# Minibinder side chains against a CENP-V/GFA domain protein

The target is a CENP-V/GFA domain-containing protein from leotiomyceta.

Target sequence: MTSGRCMCGELRYEYQGEPLQKALCHCLTCRRLSGSTYTTNILVPEKAYKVTVGSPKTYSTKQDSGMMLTYSFCATCGCTISKIGDAEDFKGIVIVQAGSLDDDAVFKATDPQAELWVSRRVPWLSAMEGRAQMAEFH

Starting binder sequence: GLTLPELNAEIARLMAQLPSMTADQLREVYRFAQREVRRLKRFEPRSDAEDADKFRLIFNNRHLAALVKKELARQ

This is the structural model for those sequences.
Amino acid sequence: MTSGRCMCGELRYEYQGEPLQKALCHCLTCRRLSGSTYTTNILVPEKAYKVTVGSPKTYSTKQDSGMMLTYSFCATCGCTISKIGDAEDFKGIVIVQAGSLDDDAVFKATDPQAELWVSRRVPWLSAMEGRAQMAEFH
Amino acid sequence: GLTLPELNAEIARLMAQLPSMTADQLREVYRFAQREVRRLKRFEPRSDAEDADKFRLIFNNRHLAALVKKELARQ
């Protein structure tokens, strides 16, 4: 069982089992929602995921693929914990933000298998060697 | 036939072999990967474990297809 939370601790979650996939995403939406070059994502089945403390605030926006992306964040401190997308490939999937994990050792061991939207990777970052380099999420 | 974990292992073996393939062989792997994605989308999993394996297989076949395109461009 894996757990995470926002910065202030008022929003907390858990998920069971092994992730379906772990990936960096370089898309414009991920850049803006994180204020960073990419997000680090842990894909888990929705039925294995639950919010255990608090209630997230949400915001929805259209991603470049045309998918509606909804991210969940703490209304108090603003920390994003998860995302969902309405594309068929993300049906029943919660995309956990690895930076919100409670356990530092689990965070450090995330080790994504893939990078998504690699055409948007900034030229001053290198591709992760040996990892899938995907144009989009499919 | 092969189980879902055995299919994932087979995809990994194909990925390792791509640099040694001819263009015709690479195009066959591409068609295979695309057929597998379509087949897997219709597969009805019987457990949570099979559902997770199905998701991973679809992803891995898409990754294989992308690697084939990259290798064809390199050649």
């Amino acid at each position: 069982m894996t757990s995470g939370r926002c910065m202030c601790g008022e929003l907390r979650y858990e998920y069971q089992g092994e992730p379906l996939q772990k990936a960096l995403c370089h898309c414009l939406t991920c850049r803006r929602l994180s204020g960073s070059t990419y997000t680090t994502n842990i894909l888990v089945p929705e039925k294995a995921y639950k919010v255990t403390v608090g209630s997230p605030k949400t915001y929805s926006t259209k991603q470049d693929s045309g998918m509606m992306l909804t991210y969940s964040f703490c209304a108090t401190c603003g920390c994003t914990i998860s995302k969902i997308g309405d594309a068929e490939d993300f049906k029943g999937i919660v995309i956990v933000q690895a930076g919100s994990l409670d356990d530092d050792a689990v965070f450090k061991a995330t080790d994504p298998q893939a990078e998504l939207w690699v055409s948007r990777r900034v030229p001053w970052l290198s591709a992760m060697e040996g990892r899938a380099q995907m144009a989009e999420f499919h | 036939g092969l189980t879902l974990p055995e299919l994932n292992a087979e995809i990994a073996r194909l990925m390792a072999q791509l640099p040694s393939m001819t263009a015709d062989q690479l195009r066959e792997v591409y068609r295979f990967a695309q057929r597998e994605v379509r087949r897997l989308k219709r597969f009805e999993p019987r457990s949570d474990a099979e559902d997770a394996d199905k998701f991973r297989l679809i992803f891995n076949n898409r990754h294989l297809a992308a690697l084939v395109k990259k290798e064809l461009a390199r050649q």

All structures and changes in binding described here come from computation, not from measurement.

## The binder's first and third helices

What happens when the binder's third helix takes Arg56 to Leu and Ala66 to Trp? The mutant ranks lower than the starting design, which remains the current lead. Both mutations add hydrophobic surface, but neither design can be placed reliably on the target, so contacts cannot explain the difference.

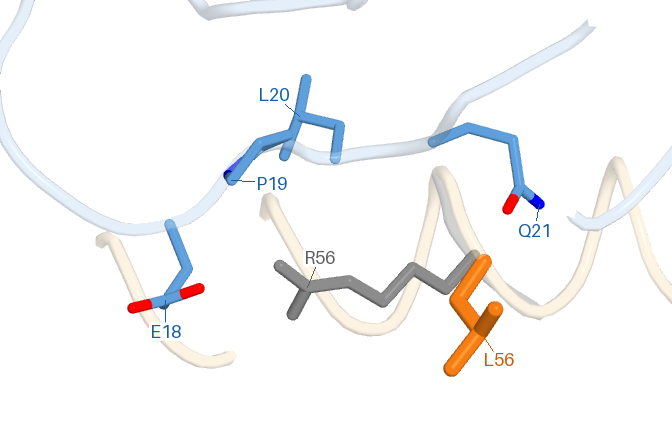
Binder Arg56 to Leu, with the old side chain in gray, the new one in orange and target residues Glu18 through Gln21 in blue. These views use one predicted model apiece and draw its polar contacts as dashes; the discussion ignores those that don't recur across predictions.

What about Met15 to Lys in the first helix, with Lys70 to Thr in the third? This mutant is expected to be a stronger binder and becomes the current lead, carrying both mutations forward. It has a well-defined position on the target, yet neither new residue makes a lasting contact there. The benefit may be indirect, and it cannot be assigned to either mutation.

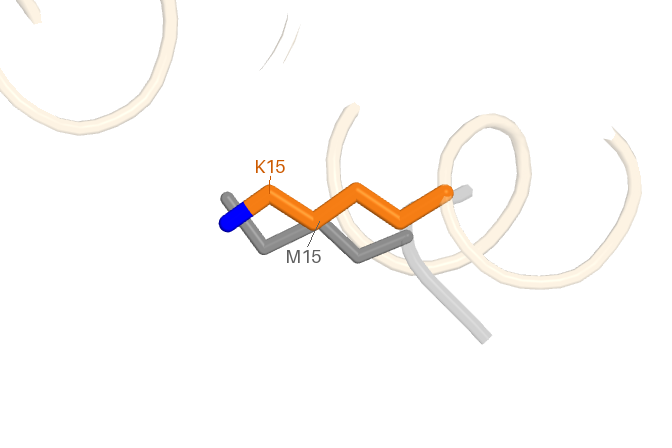
Binder Met15 to Lys, with no target residue near enough to draw.

## The third helix along target Leu20 and Asp89

How does Arg62 to Thr fare alone? It ranks lower than the current lead. The binder's arginine forms a salt bridge with target Asp89 and rests against target His138. Threonine is short and neutral, and the mutant has no reliable placement, suggesting that reach and positive charge matter here.

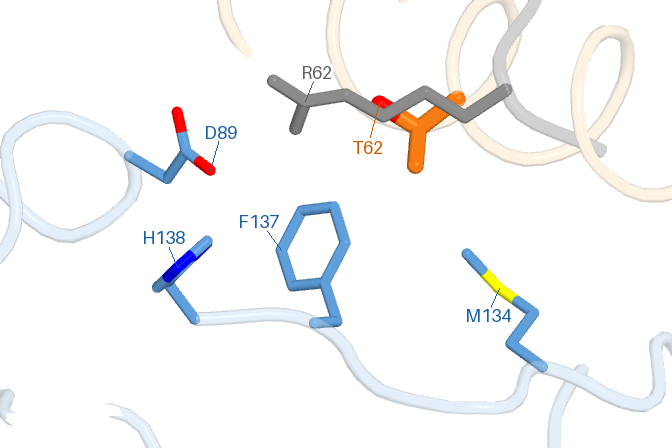
Binder Arg62 to Thr beside target Asp89 and His138.

What do two larger hydrophobic residues, Ala52 to Leu and Arg56 to Trp, bring? The mutant is expected to be a much weaker binder. In the current lead, Ala52 only grazes target Leu20, while Arg56 lies against it and hydrogen-bonds to the backbone of target Pro19 and Leu20. The mutant's placement is uncertain. A rigid tryptophan probably cannot reproduce those bonds, though Leu52 may share the blame.

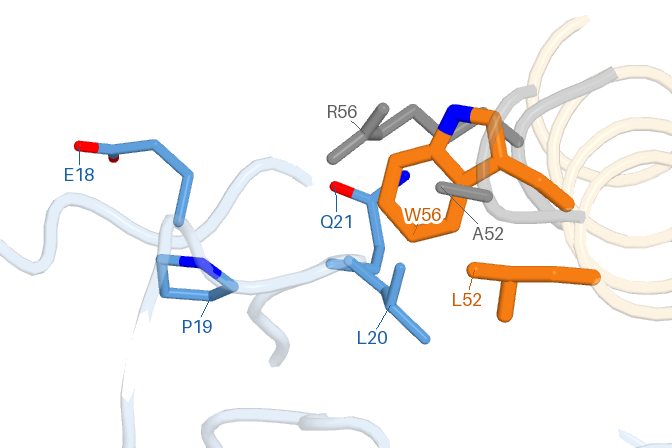
Binder Arg56 to Trp and Ala52 to Leu near target Glu18 through Gln21.

What if Phe55 to Asn is paired with Phe59 to Gly? The design ranks far lower. Binder Phe55 sits against target Leu20, Leu43, Ile93 and Phe137, while binder Phe59 meets target Ala114, Ala132 and Met134. A polar asparagine and a glycine are unlikely to cover this hydrophobic surface, and no clear binding mode remains.

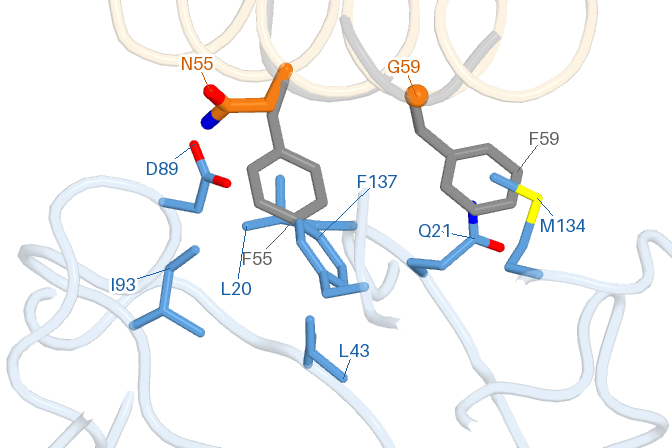
Binder Phe55 to Asn and Phe59 to Gly, overlaid on the earlier design's pose near target Leu20, Leu43, Ile93 and Met134.

How do Arg56 to Met and Arg62 to Thr do together? They rank far lower, with no dependable placement. Methionine resembles the greasy stem that binder Arg56 lays on target Leu20, but its side chain cannot donate hydrogen bonds. The drop is larger than with Thr62 alone, suggesting that losing those bonds adds its own cost.

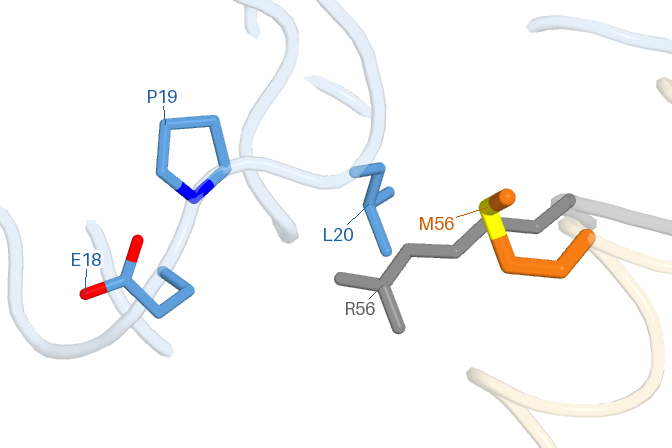
Binder Arg56 to Met, overlaid on the earlier design's pose beside target Glu18, Pro19 and Leu20.

And Arg56 to Leu with Arg62 to Lys? A much weaker binder is expected, again without a settled position. Lysine keeps the charge that pairs with target Asp89 but lacks arginine's broad, flat tip, while leucine offers the target backbone no side-chain hydrogen bond. Either loss could contribute.

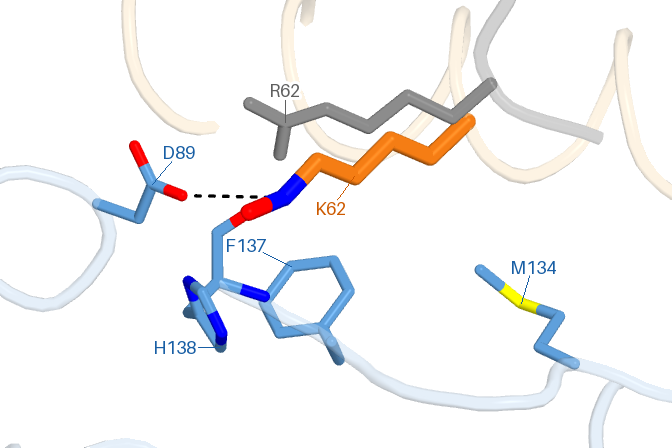
Binder Arg62 to Lys beside target Asp89 and His138.

What does Arg56 to Thr do by itself? It ranks far lower, showing that this position matters in its own right. The mutant cannot be placed with confidence. Threonine can donate a hydrogen bond, but is probably too short to reach the backbone of target Pro19 and Leu20.

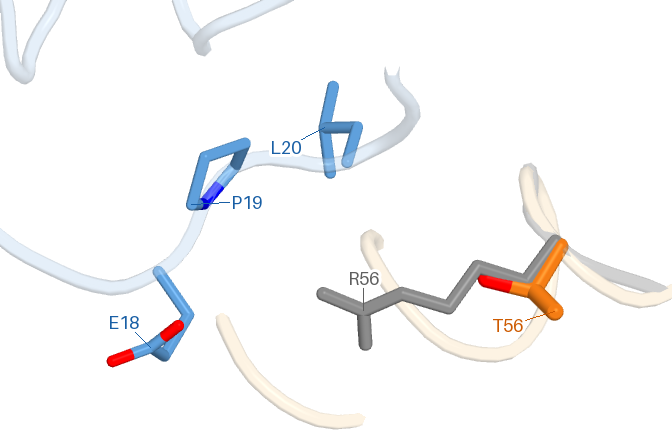
Binder Arg56 to Thr, superimposed on the earlier design's pose near target Glu18, Pro19 and Leu20.

Where does Arg56 to Trp land alongside Arg62 to Gln? It ranks lower than the current lead, and its binding mode is unclear. Glutamine is polar but cannot form the salt bridge with target Asp89, and tryptophan likely fits the backbone around target Leu20 less well than a flexible arginine.

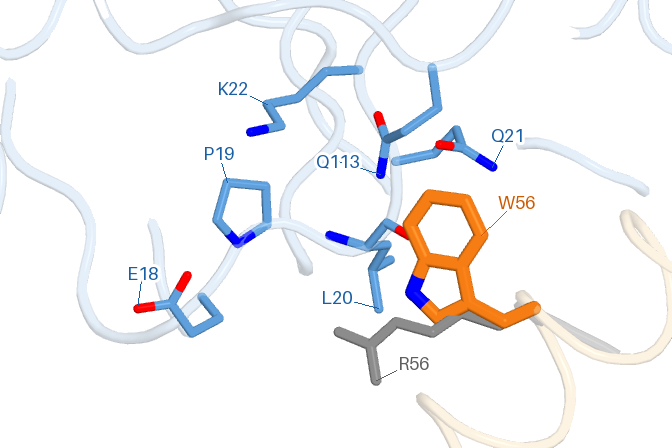
Binder Arg56 to Trp, overlaid on the earlier design's pose with target Glu18 through Lys22 and Gln113.

What comes of Arg13 to Ala in the first helix, plus Arg62 to Phe? This mutant is expected to be a much weaker binder, and its placement is unreliable. Binder Arg13 has no persistent target contact, so losing the salt bridge to target Asp89 is the likelier cause, although the two mutations are not tested separately.

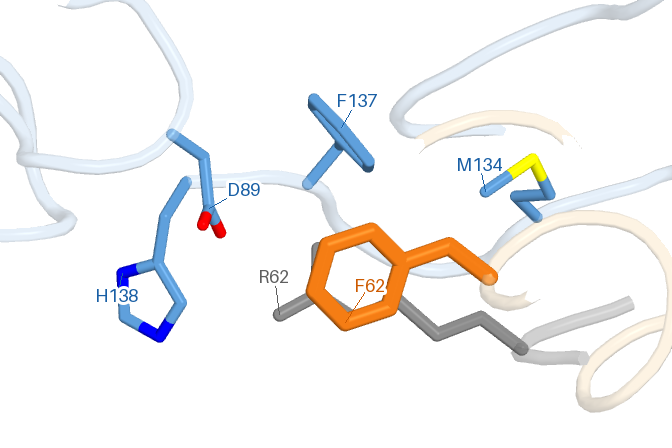
Binder Arg62 to Phe near target Asp89, Phe137 and His138.

How does the single mutation Arg56 to Val compare? It ranks lower and leaves no clear docking position. Valine is short, with no side-chain donor for the target backbone. Hydrophobic character alone appears insufficient beside target Pro19 and Leu20.

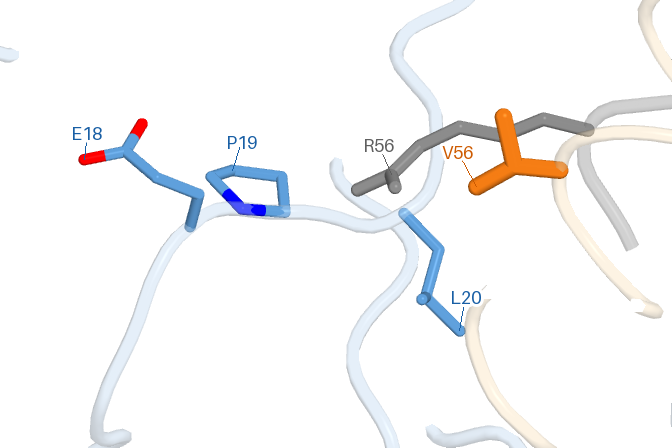
Binder Arg56 to Val beside target Glu18, Pro19 and Leu20.

What follows from Phe55 to Ser and Phe59 to Pro? The expected result is a weaker binder. Both rings leave the hydrophobic surface that includes target Leu20, Ile93 and Met134, and the placement becomes uncertain. Serine is small and polar, and proline may also distort the binder's helix.

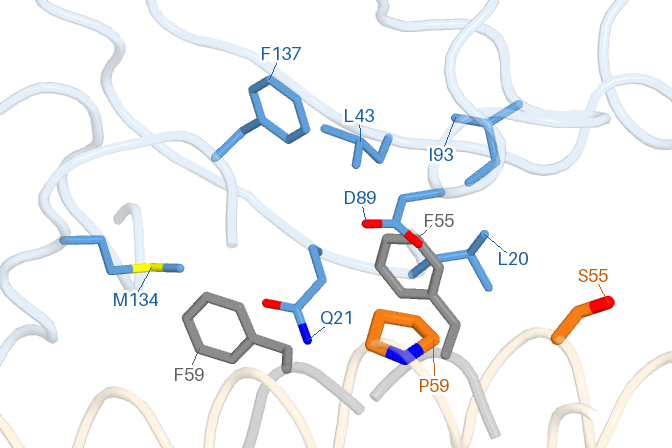
Binder Phe59 to Pro and Phe55 to Ser near target Leu20, Leu43, Ile93 and Met134.

## The span from target Leu20 to Ala132

What happens with Ala52 to Ile and Leu67 to Phe, about four turns apart on the third helix? The mutant ranks far higher and becomes the current lead. Binder Ile52 presses against target Leu20, which alanine only brushed. Binder Phe67 lies across target Gly130, Arg131 and Ala132, where leucine had no consistent contact.

Other contacts shift too. Binder Phe59 gains target Leu43 and Ile93, binder His63 gains target Ala114, and binder Phe55 loses target Leu43. This pair alone cannot tell us which mutation is responsible.

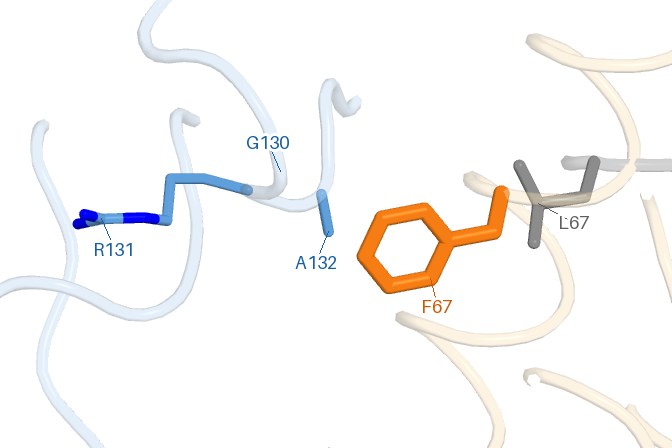
Binder Leu67 to Phe beside target Gly130, Arg131 and Ala132.

What about Phe55 to Ile, trading a ring for a branched chain? It is expected to be a stronger binder and takes over as the current lead. The phenylalanine touches target Leu20 and Ile93, whereas isoleucine keeps only Leu20, so the contacts do not explain the gain. Perhaps a smaller hydrophobic residue fits more easily now that binder Phe59 also reaches target Ile93.

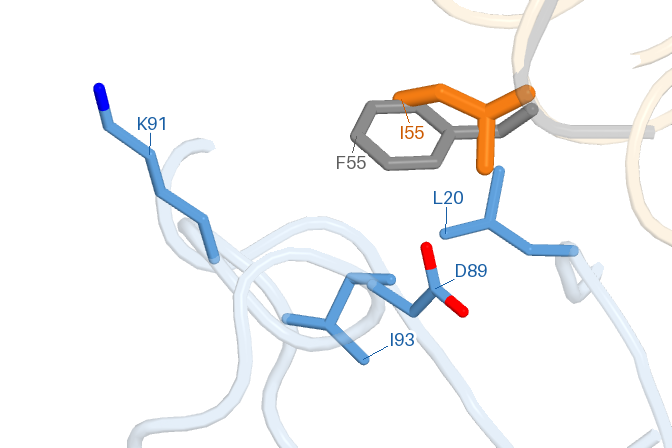
Binder Phe55 to Ile near target Leu20 and Ile93.

What does reversing two charges, Arg56 to Glu and Arg62 to Glu, do? The mutant ranks far lower. Binder Glu56 still touches target Leu20 but loses the arginine's hydrogen bonds, which in the current lead go to the backbone of target Glu18 and Pro19. Binder Glu62 keeps its contact with target His138 and adds a hydrogen bond there, but puts a negative charge beside target Asp89. Repulsion and lost bonds probably outweigh the gains, including a new contact between binder Ala66 and target Met134.

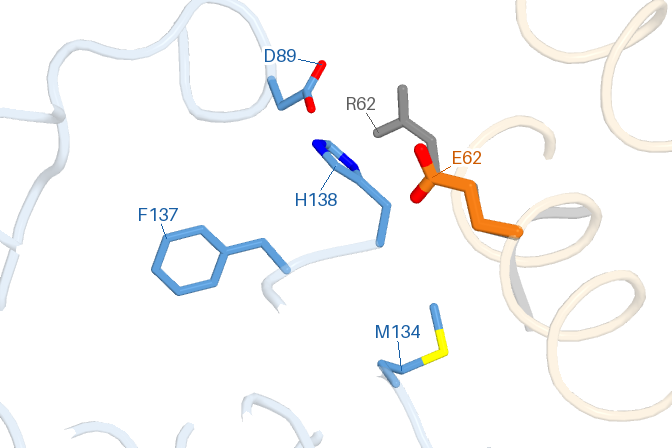
Binder Arg62 to Glu beside target Asp89 and His138.

What if Phe67 to Leu restores the starting residue there? A weaker binder is expected. Leucine keeps target Ala132 but gives up Gly130 and Arg131. Binder His63 and Thr70 gain hydrogen bonds to the target backbone, while His63 loses target Gln21 and binder Ile52 loses target Leu20. This single mutation supports a role for the ring, probably through broader coverage of the target's surface.

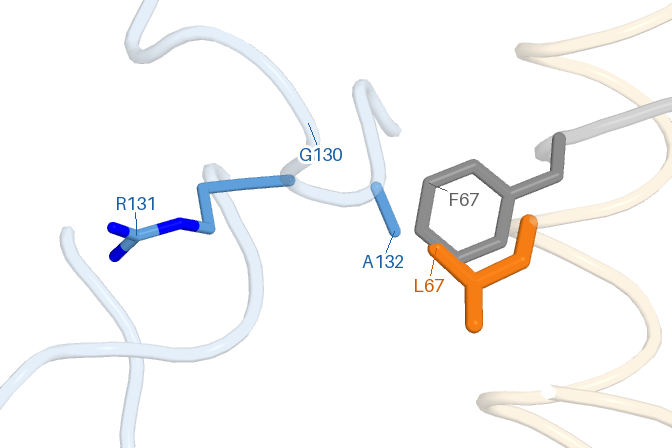
Binder Phe67 to Leu beside target Gly130, Arg131 and Ala132.

How do two flexible replacements, Phe59 to Met and Phe67 to Lys, perform? They rank lower than the current lead. Binder Met59 retains target Gln21 and Ile93 but loses Leu20 and Leu43. Binder Lys67 hydrogen-bonds to the backbone of target Gly130, but packs only against Ala132. Among other shifts, binder Asp51 gains a salt bridge to target Lys47, and binder His63 loses its hydrogen bond to target Gln21. The new polar contacts seem not to repay the lost packing.

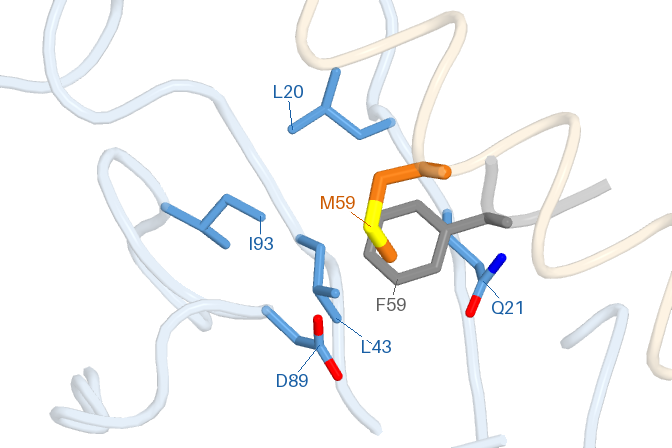
Binder Phe59 to Met near target Leu20, Gln21, Leu43 and Ile93.

And what if Ile52 to Ala restores that starting residue? The mutant ranks higher and becomes the current lead. Isoleucine contacts target Leu20 and Pro45, while alanine merely skims Leu20, so contacts do not account for the improvement. Together with Phe67 to Leu, this suggests that Phe67 drove the gain when it arrived alongside Ile52.

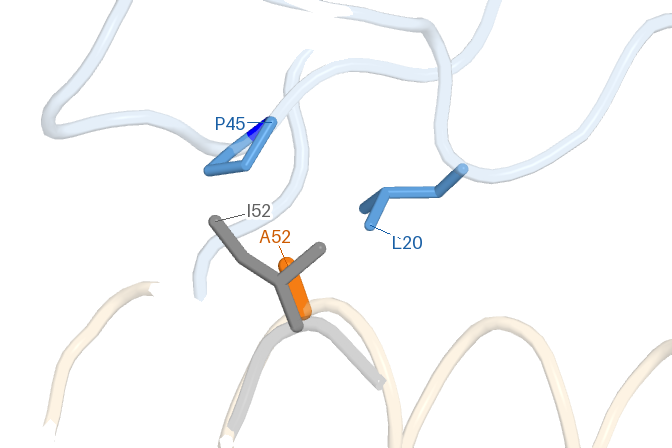
Binder Ile52 to Ala beside target Leu20 and Pro45.

## The whole interface

That mutant is the best design overall. It ranks far higher than the start, has a confidently predicted interface, and carries Met15 to Lys, Phe55 to Ile, Leu67 to Phe and Lys70 to Thr.

Final binder sequence: GLTLPELNAEIARLKAQLPSMTADQLREVYRFAQREVRRLKRFEPRSDAEDADKIRLIFNNRHLAAFVKTELARQ

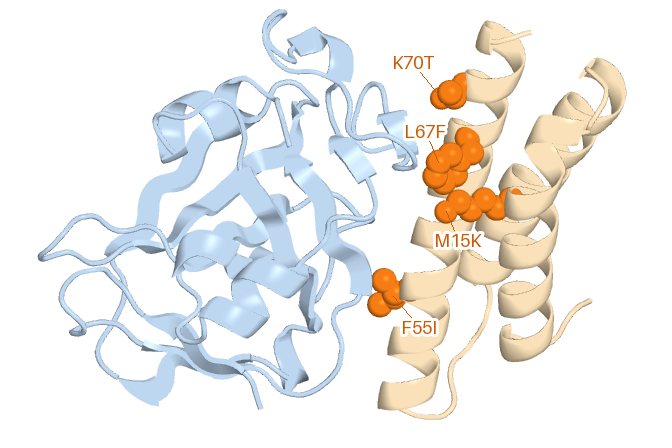
The final complex, with the target in pale blue, the binder in pale orange and side chains that differ from the start as orange spheres.

The predictions favor a binder whose third helix combines hydrophobic packing with two arginines. Binder Arg56 reaches the backbone of target Glu18 and Pro19, and binder Arg62 pairs with target Asp89. Aromatic rings suit binder position 59, against target Leu20, Gln21, Leu43 and Ile93, and position 67, across target Gly130 through Ala132. Isoleucine is preferred at binder position 55, and a small alanine suffices at 52.

Binder His63 hydrogen-bonds to target Gln21, and binder Lys41 and Asp48 form salt bridges with target Asp89 and Lys47 respectively, though no mutant tests these positions.

The predictions disfavor replacing either arginine, making both acidic, or putting small polar or helix-breaking residues at binder positions 55 and 59. They also discourage adding bulk just to gain contact, since at positions 52 and 55 a smaller hydrophobic side chain touches less of the target and ranks higher.